# Tuning a minibinder against a NO VEIN C-terminal domain-containing protein

The site on this target, a NO VEIN C-terminal domain-containing protein, mixes oily and charged chemistry. One helix presents leucines next to acidic and basic side chains, and nearby loops add further aliphatic and aromatic groups. A binder has to cover the nonpolar surface without burying charges that have no partner.

Target sequence: MPRDAFGNLIKTDIFGKKIPKKQIKKEVIDENRRKGKAGEDTYRLSAALRGVEVERTGRGHDFIERERDILTGKVKKSTYVEVKSSSKAPLSEIQKKNKKKKSNYKVERVEPLFY

Starting design, an 87-residue minibinder: SASPIEILAMAAAGLRQLVSLAEKAGEDVSEHRLRTVREGLDILANMIDKQAARAPPSDADVLRLLRRRVRRLQRRLRRVLRRRRAA

Here is the predicted structure of the unmutated complex.
């Protein structure tokens, strides 16, 4: 679905006719899915550039960064990462507490190029 | 701000440096790190393909060039991985 300069959905087609609400809802869901996937890919590319091993947790857009001992290959440190695909999204109260309390937790904000 | 093509090119340059280091390091670099670099190259290739599908025709040549460079990096890294498995 196209958006105007303010980010609002344009709910009419190029002929000025209203787009059905069901189609609007479907297209918004699809856009959010694309944005989430693009954010994950942006994060994973960034991790690769940093030389950091990452693993999907299977929950939302969460990953685990693993730091390994060079000699033994055993994991030295794991950091839980919540990836947000917007630089502006506020942290939930739980995320704020985790960020303050846990050295093995971080929120990584990424801005996907396109989605 | 950097354009999409500039961002993709910078990522390709960074991954090229990592591939070069992997080629020189031999067994000193872990296989986990090599797989991470491989995944990064695959993601970058997909991003370039998506940009090429939406970019104006004037960008087509530079995106094709960048895609070839990433493909060469993918081949180089596959050779590194093959040599480690054979050893």
């Amino acid at each position: 679905m196209p958006r105007d300069a303010f980010g609002n959905l344009i709910k009419t087609d190029i002929f000025g006719k209203k787009i059905p609400k069901k189609q609007i809802k479907k297209e918004v869901i699809d856009e959010n899915r694309r944005k989430g996937k693009a954010g994950e890919d942006t994060y994973r590319l960034s991790a690769a550039l940093r030389g950091v091993e990452v693993e999907r947790t299977g929950r939302g857009h969460d990953f685990i960064e693993r730091e390994r001992d060079i000699l033994t290959g055993k994991v030295k440190k794991s950091t839980y990462v919540e990836v947000k695909s917007s630089s502006k999204a506020p942290l939930s109260e739980i995320q704020k507490k985790n960020k303050k309390k846990k050295s093995n937790y971080k929120v990584e904000r990424v801005e996907p190029l396109f989605y | 701000s950097a354009s999409p093509i500039e961002i993709l090119a910078m990522a390709a340059a960074g991954l090229r440096q990592l591939v070069s280091l992997a080629e020189k390091a031999g067994e000193d670099v872990s296989e986990h790190r090599l797989r991470t670099v491989r995944e990064g190259l695959d993601i970058l290739a997909n991003m370039i393909d998506k940009q090429a599908a939406r970019a104006p025709p004037s960008d087509a040549d530079v995106l094709r060039l960048l895609r070839r460079r990433v493909r060469r990096l993918q081949r180089r890294l596959r050779r590194v991985l093959r040599r480690r498995r054979a050893a």

All structures and outcomes here are computed, and none has been confirmed by experiment. The binder meets the target with its first two helices. In each round, a script mutates the best design so far, and the variant is compared with that design.

## Round 1: A11V

A11V, in binder helix 1, ranks worse and is discarded. The alanine only grazes target L45 and L49, and with valine the complex cannot be placed reliably. A β-branched side chain may fit this space poorly, and it also favors a helix less than alanine does.

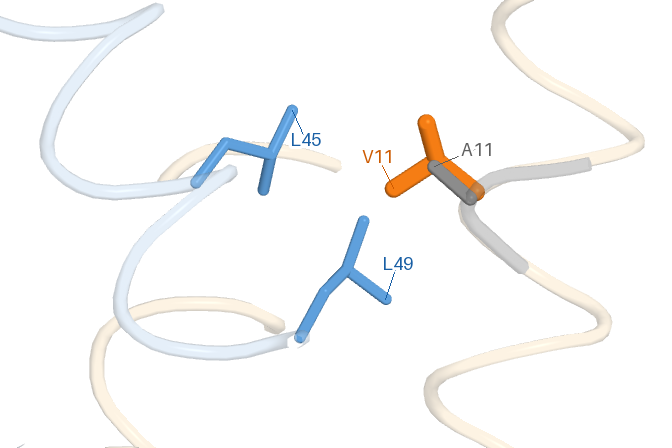
A11V beside target L45 and L49, with the old side chain in gray, the new one in orange and target residues in blue. Here and below, any dashes link polar atoms that lie close in one sampled model; the text goes by what most predictions agree on, which may be fewer bonds.

## Round 2: L44V

Computed binding goes down with L44V, so leucine stays. This helix 2 residue rests against target L45, and the variant has no dependable binding mode. Valine is also nonpolar but is shorter, which suggests that reach matters here.

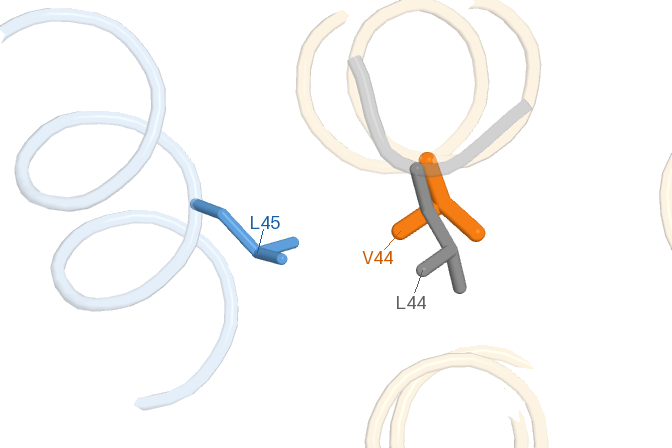
L44V and target L45.

## Round 3: I43N

I43N ranks far worse and is dropped. The helix 2 isoleucine lies against target D41 and R44, whereas the asparagine variant yields no credible complex. Although both neighbors are charged, the position seems to need a nonpolar group, plausibly to cover the hydrocarbon portions of their side chains.

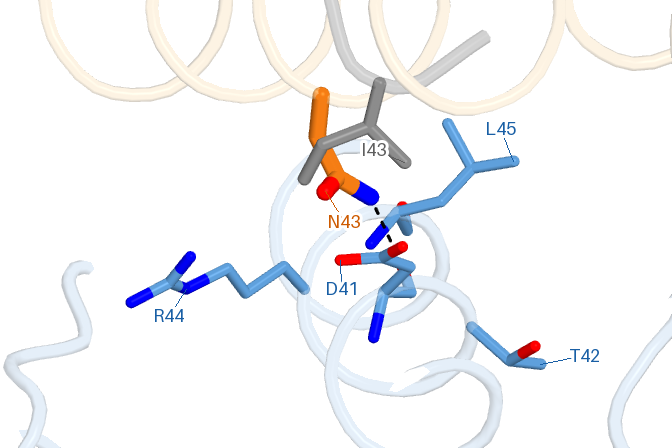
I43N among target D41, T42, R44 and L45.

## Round 4: R54I

R54I leaves the ranking essentially unchanged and is not kept. The helix 2 arginine leans on target F114, while isoleucine makes no lasting contact. Binder L8 picks up target L113, so the arginine's contact is either dispensable or compensated.

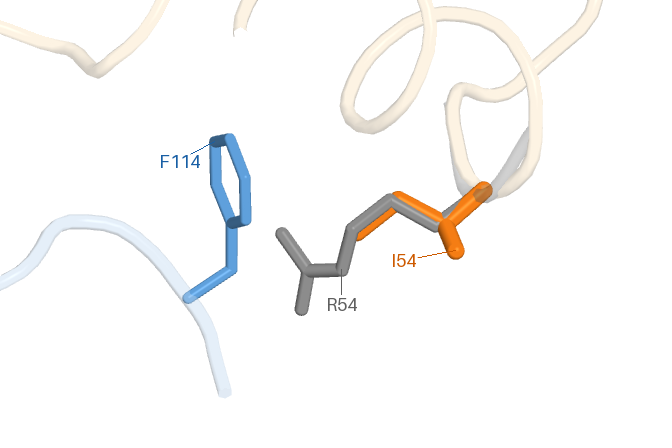
R54I and target F114.

## Round 5: H32Q

H32Q ranks about level, and histidine is retained. In helix 2, it sits against target E53 and R68, whereas glutamine touches and hydrogen-bonds to E53 alone. Binder L15 also loses target A48, and binder M47 loses target T42. The new bond may merely offset the lost packing.

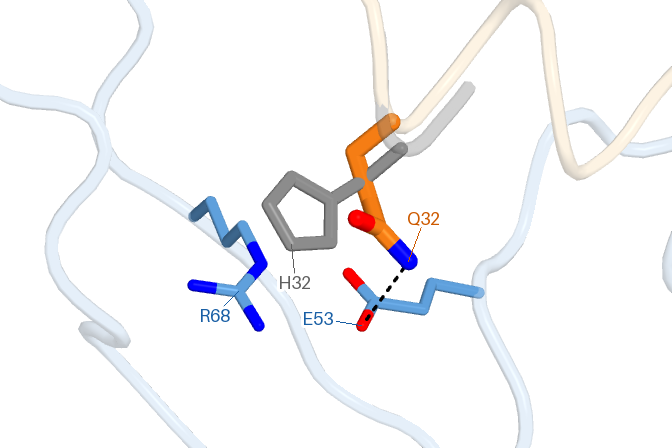
H32Q with target E53 and R68.

## Round 6: E39D

Predicted binding holds steady with E39D, which is not adopted. The helix 2 glutamate forms a salt bridge with target R44, which the shorter aspartate hardly reaches. That ion pair apparently contributes little, as is common where water competes for the charges.

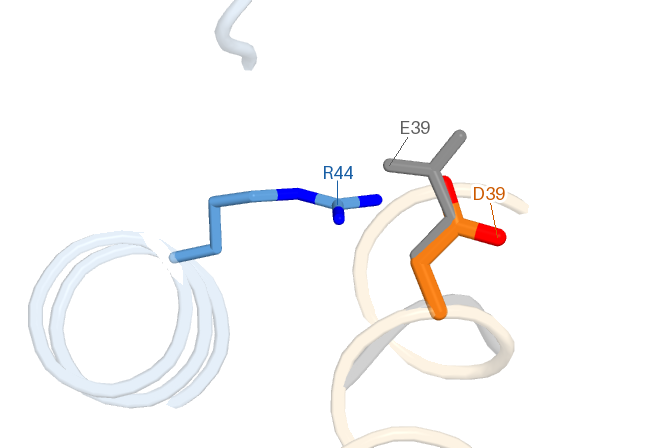
E39D and target R44.

## Round 7: I43E, Q51F and R54W

Together, I43E, Q51F and R54W rank far worse and are discarded. No reliable complex remains to show the new contacts. In helix 2, two aromatics replace residues that touch target F114, and an acid replaces the isoleucine beside target D41. Charge repulsion there would be consistent with round 3's preference for a nonpolar group, but the three effects cannot be separated.

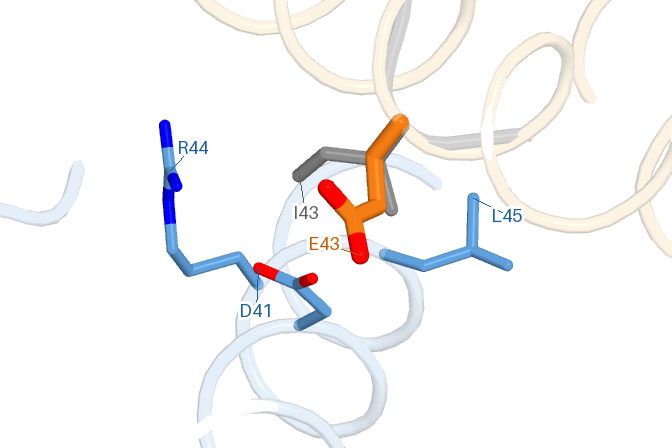
I43E, with the variant laid onto the earlier design's pose, near target D41, R44 and L45.

## Round 8: Q51Y

Q51Y is predicted to improve binding, and the variant becomes the best design so far. Both glutamine and tyrosine contact target F114 from helix 2, but the tyrosine ring probably offers the phenylalanine a broader, less polar surface. The gain comes even though binder L15 loses target A48 and binder M47 loses target D41 and T42.

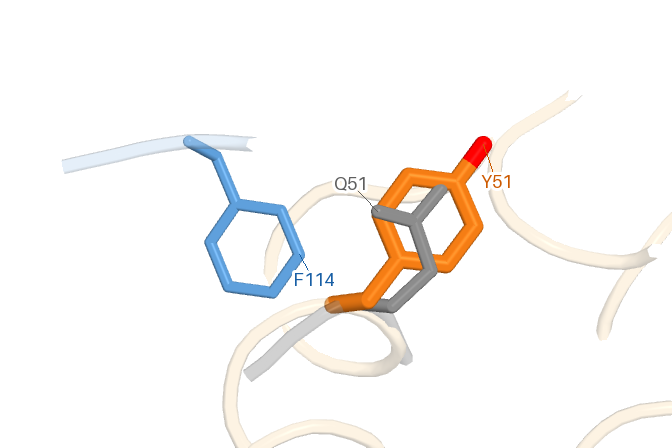
Q51Y and target F114.

## Round 9: G14M, H32V and I43Y

The combination of G14M, H32V and I43Y ranks far worse and is set aside. Beforehand, G14 in helix 1 skims target L49, H32 meets target E53 and R68, and I43 meets target D41 and R44. The variant's placement is uncertain. Added bulk at 14 or 43 could crowd the target helix, though no single mutation can be blamed.

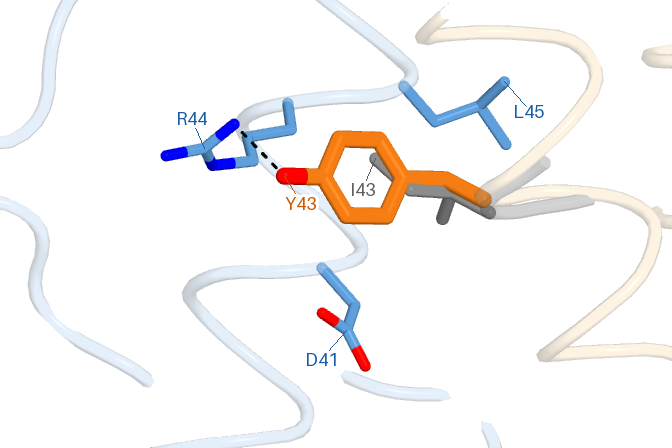
I43Y near target D41, R44 and L45.

## Round 10: L18K

L18K makes no appreciable difference to the ranking and is not carried forward. Like leucine, the helix 1 lysine lies along target L49, and it adds a hydrogen bond to that residue's backbone. Its hydrocarbon stem seems an adequate substitute for leucine, with no net benefit from the bond.

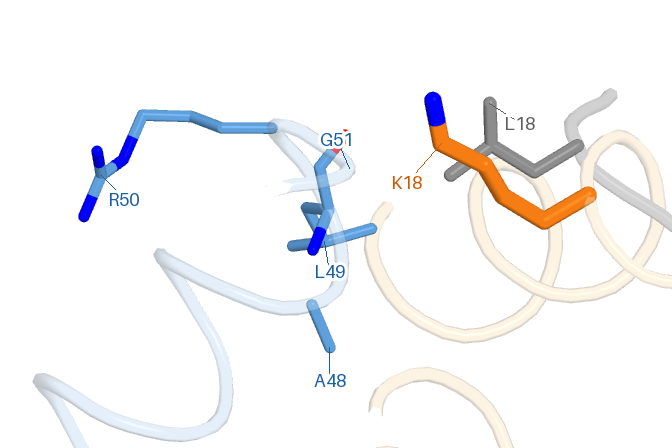
L18K beside target A48, L49, R50 and G51.

## Round 11: Y51H

Y51H is predicted to impair binding, so tyrosine stays. Histidine still touches target F114, and binder M47 gains target L113. Contact alone is evidently not enough: the smaller, more polar ring, like the original glutamine, probably complements phenylalanine less well.

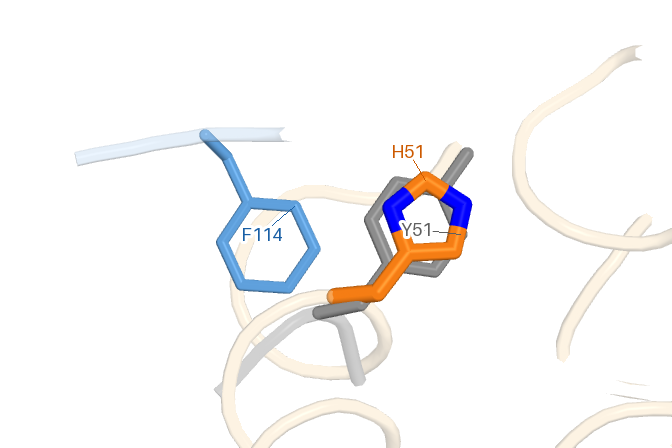
Y51H and target F114.

## Round 12: K50R

With K50R, computed binding stays about the same, and lysine is kept. The helix 2 lysine rests on target F114, whereas arginine forms a salt bridge with target D41 instead. The two interactions appear to be of similar value.

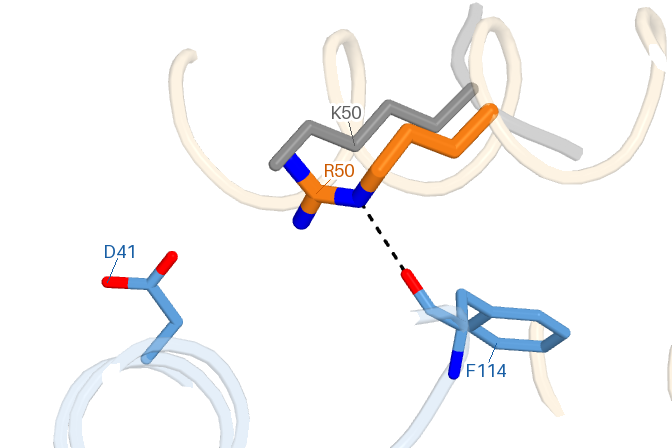
K50R with target D41 and F114.

## Round 13: D28G

D28G ranks about the same and is not retained. The position lies in the loop between binder helices 1 and 2, and neither residue makes steady contact with the target, which fits the neutral outcome.

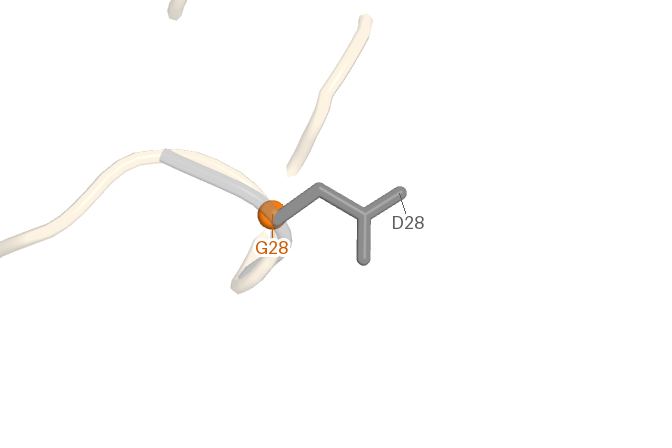
D28G, with no target residue close enough to be drawn.

## Round 14: L15F, T36I and R54I

L15F, T36I and R54I jointly leave the ranking level and are not adopted. In helix 1, F15 extends the leucine's contact with target L49 to L45 and A48. In helix 2, I36 adds target G51 and E53 to the threonine's contact with A48, and I54, like the arginine, touches target F114.

Binder H32 trades target R68 for a hydrogen bond to E53, binder I43 reaches target L45, and binder K50 pairs with target D41. The contacts do not explain why this broader interface brings no gain.

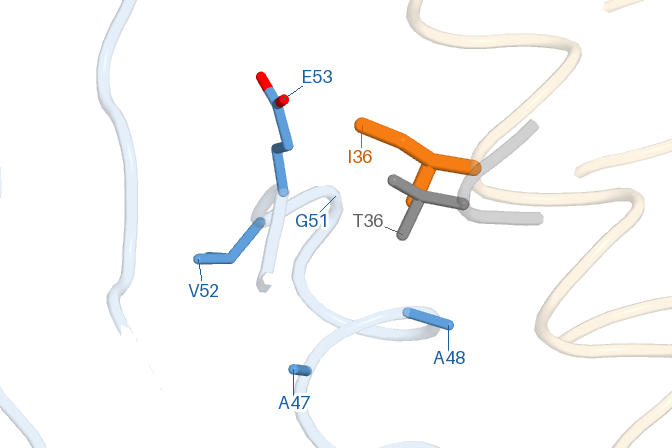
T36I near target A47, A48, G51, V52 and E53.

## Round 15: K50M

K50M has little effect on computed binding, and lysine again stays. Methionine preserves the contact with target F114 without carrying a charge. With round 12, this suggests that several long, flexible side chains serve equally well here.

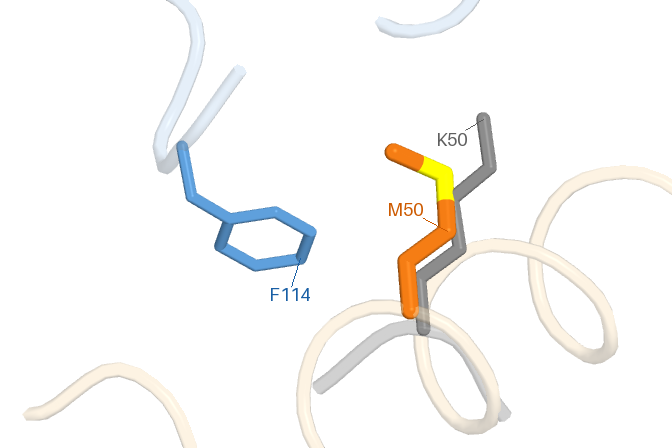
K50M and target F114.

## Round 16: L8F, L18K and I43L

Computed binding goes up with L8F, L18K and I43L, and all three enter the best design so far. In helix 1, position 8 shifts from target L113 to F114, placing another ring against that phenylalanine, and K18 again touches target L49 and bonds to its backbone. In helix 2, L43 keeps target D41 and R44 and adds L45. Binder A11 now packs against target L45, while binder R35 forms a salt bridge with target E53 but approaches the like charge of R68.

L18K was neutral alone, so the closer nonpolar fit at 8 or 43 is a plausible source of the gain, but neither mutation is isolated.

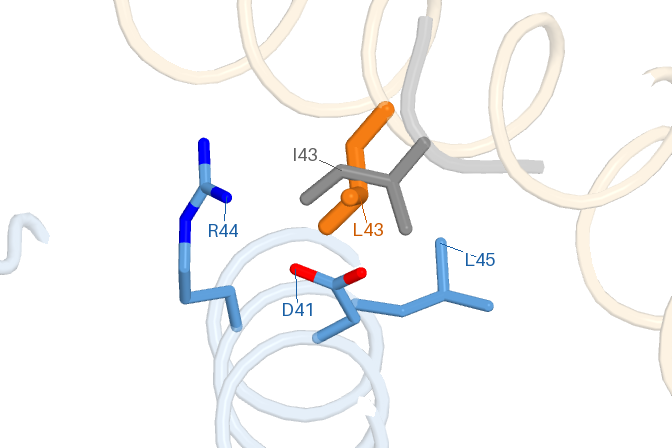
I43L with target D41, R44 and L45.

## Round 17: P4L, G14Y and T36M

P4L, G14Y and T36M together rank far worse and are rejected. The original residues only brush the target: P4 and G14 in helix 1 at L113 and L49, respectively, and T36 in helix 2 at A48 and G51 through E53. The enlarged variant has no trustworthy docked position. As in round 9, G14 gains bulk and may lack room for it, but the other mutations could be responsible.

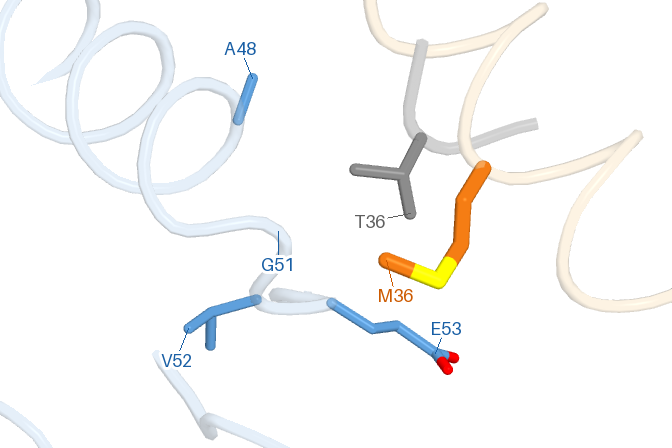
T36M near target A48, G51, V52 and E53.

## Round 18: L43A, L44N and M47A

Computed binding falls steeply with L43A, L44N and M47A, and the variant is discarded. All three original helix 2 residues pack against target L45, with L43 and M47 also covering target D41 and L43 reaching R44. No convincing complex forms without them. Shrinking two and making the third polar probably dismantles the central nonpolar patch.

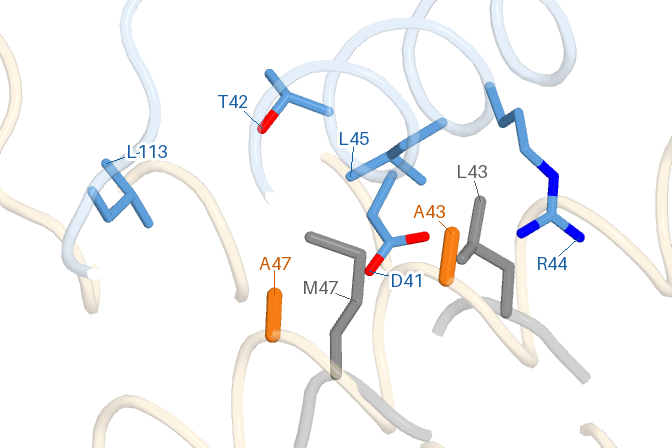
L43A and M47A with target D41, T42, R44, L45 and L113.

## Round 19: A25L

A25L ranks better and is kept. The alanine, at the end of helix 1, has no stable target contact, whereas leucine reaches L71 in a target loop. Binder S30 gains a backbone-to-backbone hydrogen bond with target I70, and binder R33 settles against that isoleucine. Binder R35 loses both its salt bridge to target E53 and its unfavorable proximity to R68. The leucine appears to extend the interface onto an additional nonpolar patch.

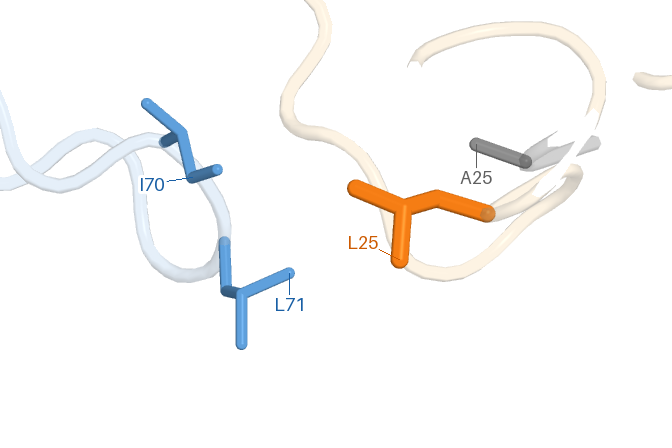
A25L with target I70 and L71.

## What the target wants from a binder

The best design overall comes from round 19 and carries L8F, L18K, A25L, I43L and Q51Y. It ranks far better than the start, and its interface is predicted with confidence.

Final design: SASPIEIFAMAAAGLRQKVSLAEKLGEDVSEHRLRTVREGLDLLANMIDKYAARAPPSDADVLRLLRRRVRRLQRRLRRVLRRRRAA

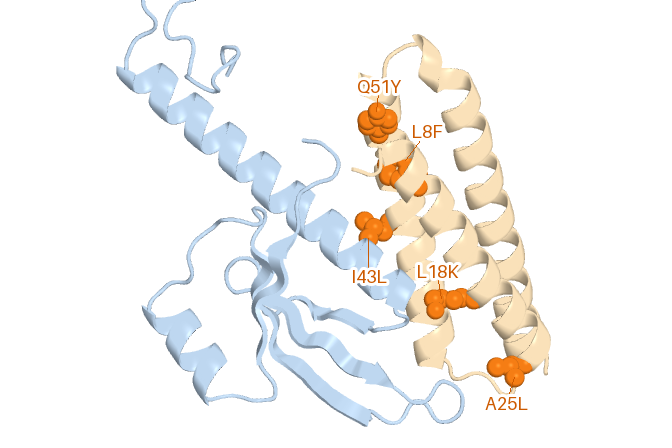
The whole final complex, with the target in pale blue, the binder in pale orange and side chains that differ from the start as orange spheres.

The predictions favor nonpolar coverage of three target regions. On the helix bearing target L45 and L49, they favor aliphatic side chains at binder positions 43 and 44, alongside M47, L15 and a small alanine at 11. At target L113 and F114, they favor tyrosine over glutamine or histidine at binder position 51, with binder I7 and F8 completing the patch. At target I70 and L71, they favor leucine over alanine at binder position 25, accompanied by backbone hydrogen bonding from binder S30.

Binder positions 18, 28, 32, 39, 50 and 54 tolerate the single mutations tried, and no added hydrogen bond or salt bridge from those mutations improves predicted binding. The predictions argue against a polar residue at 43, valine at 11 or 44, and stripping the nonpolar group of 43, 44 and 47. Bulk at 14 is also suspect, although it was tested only alongside other mutations.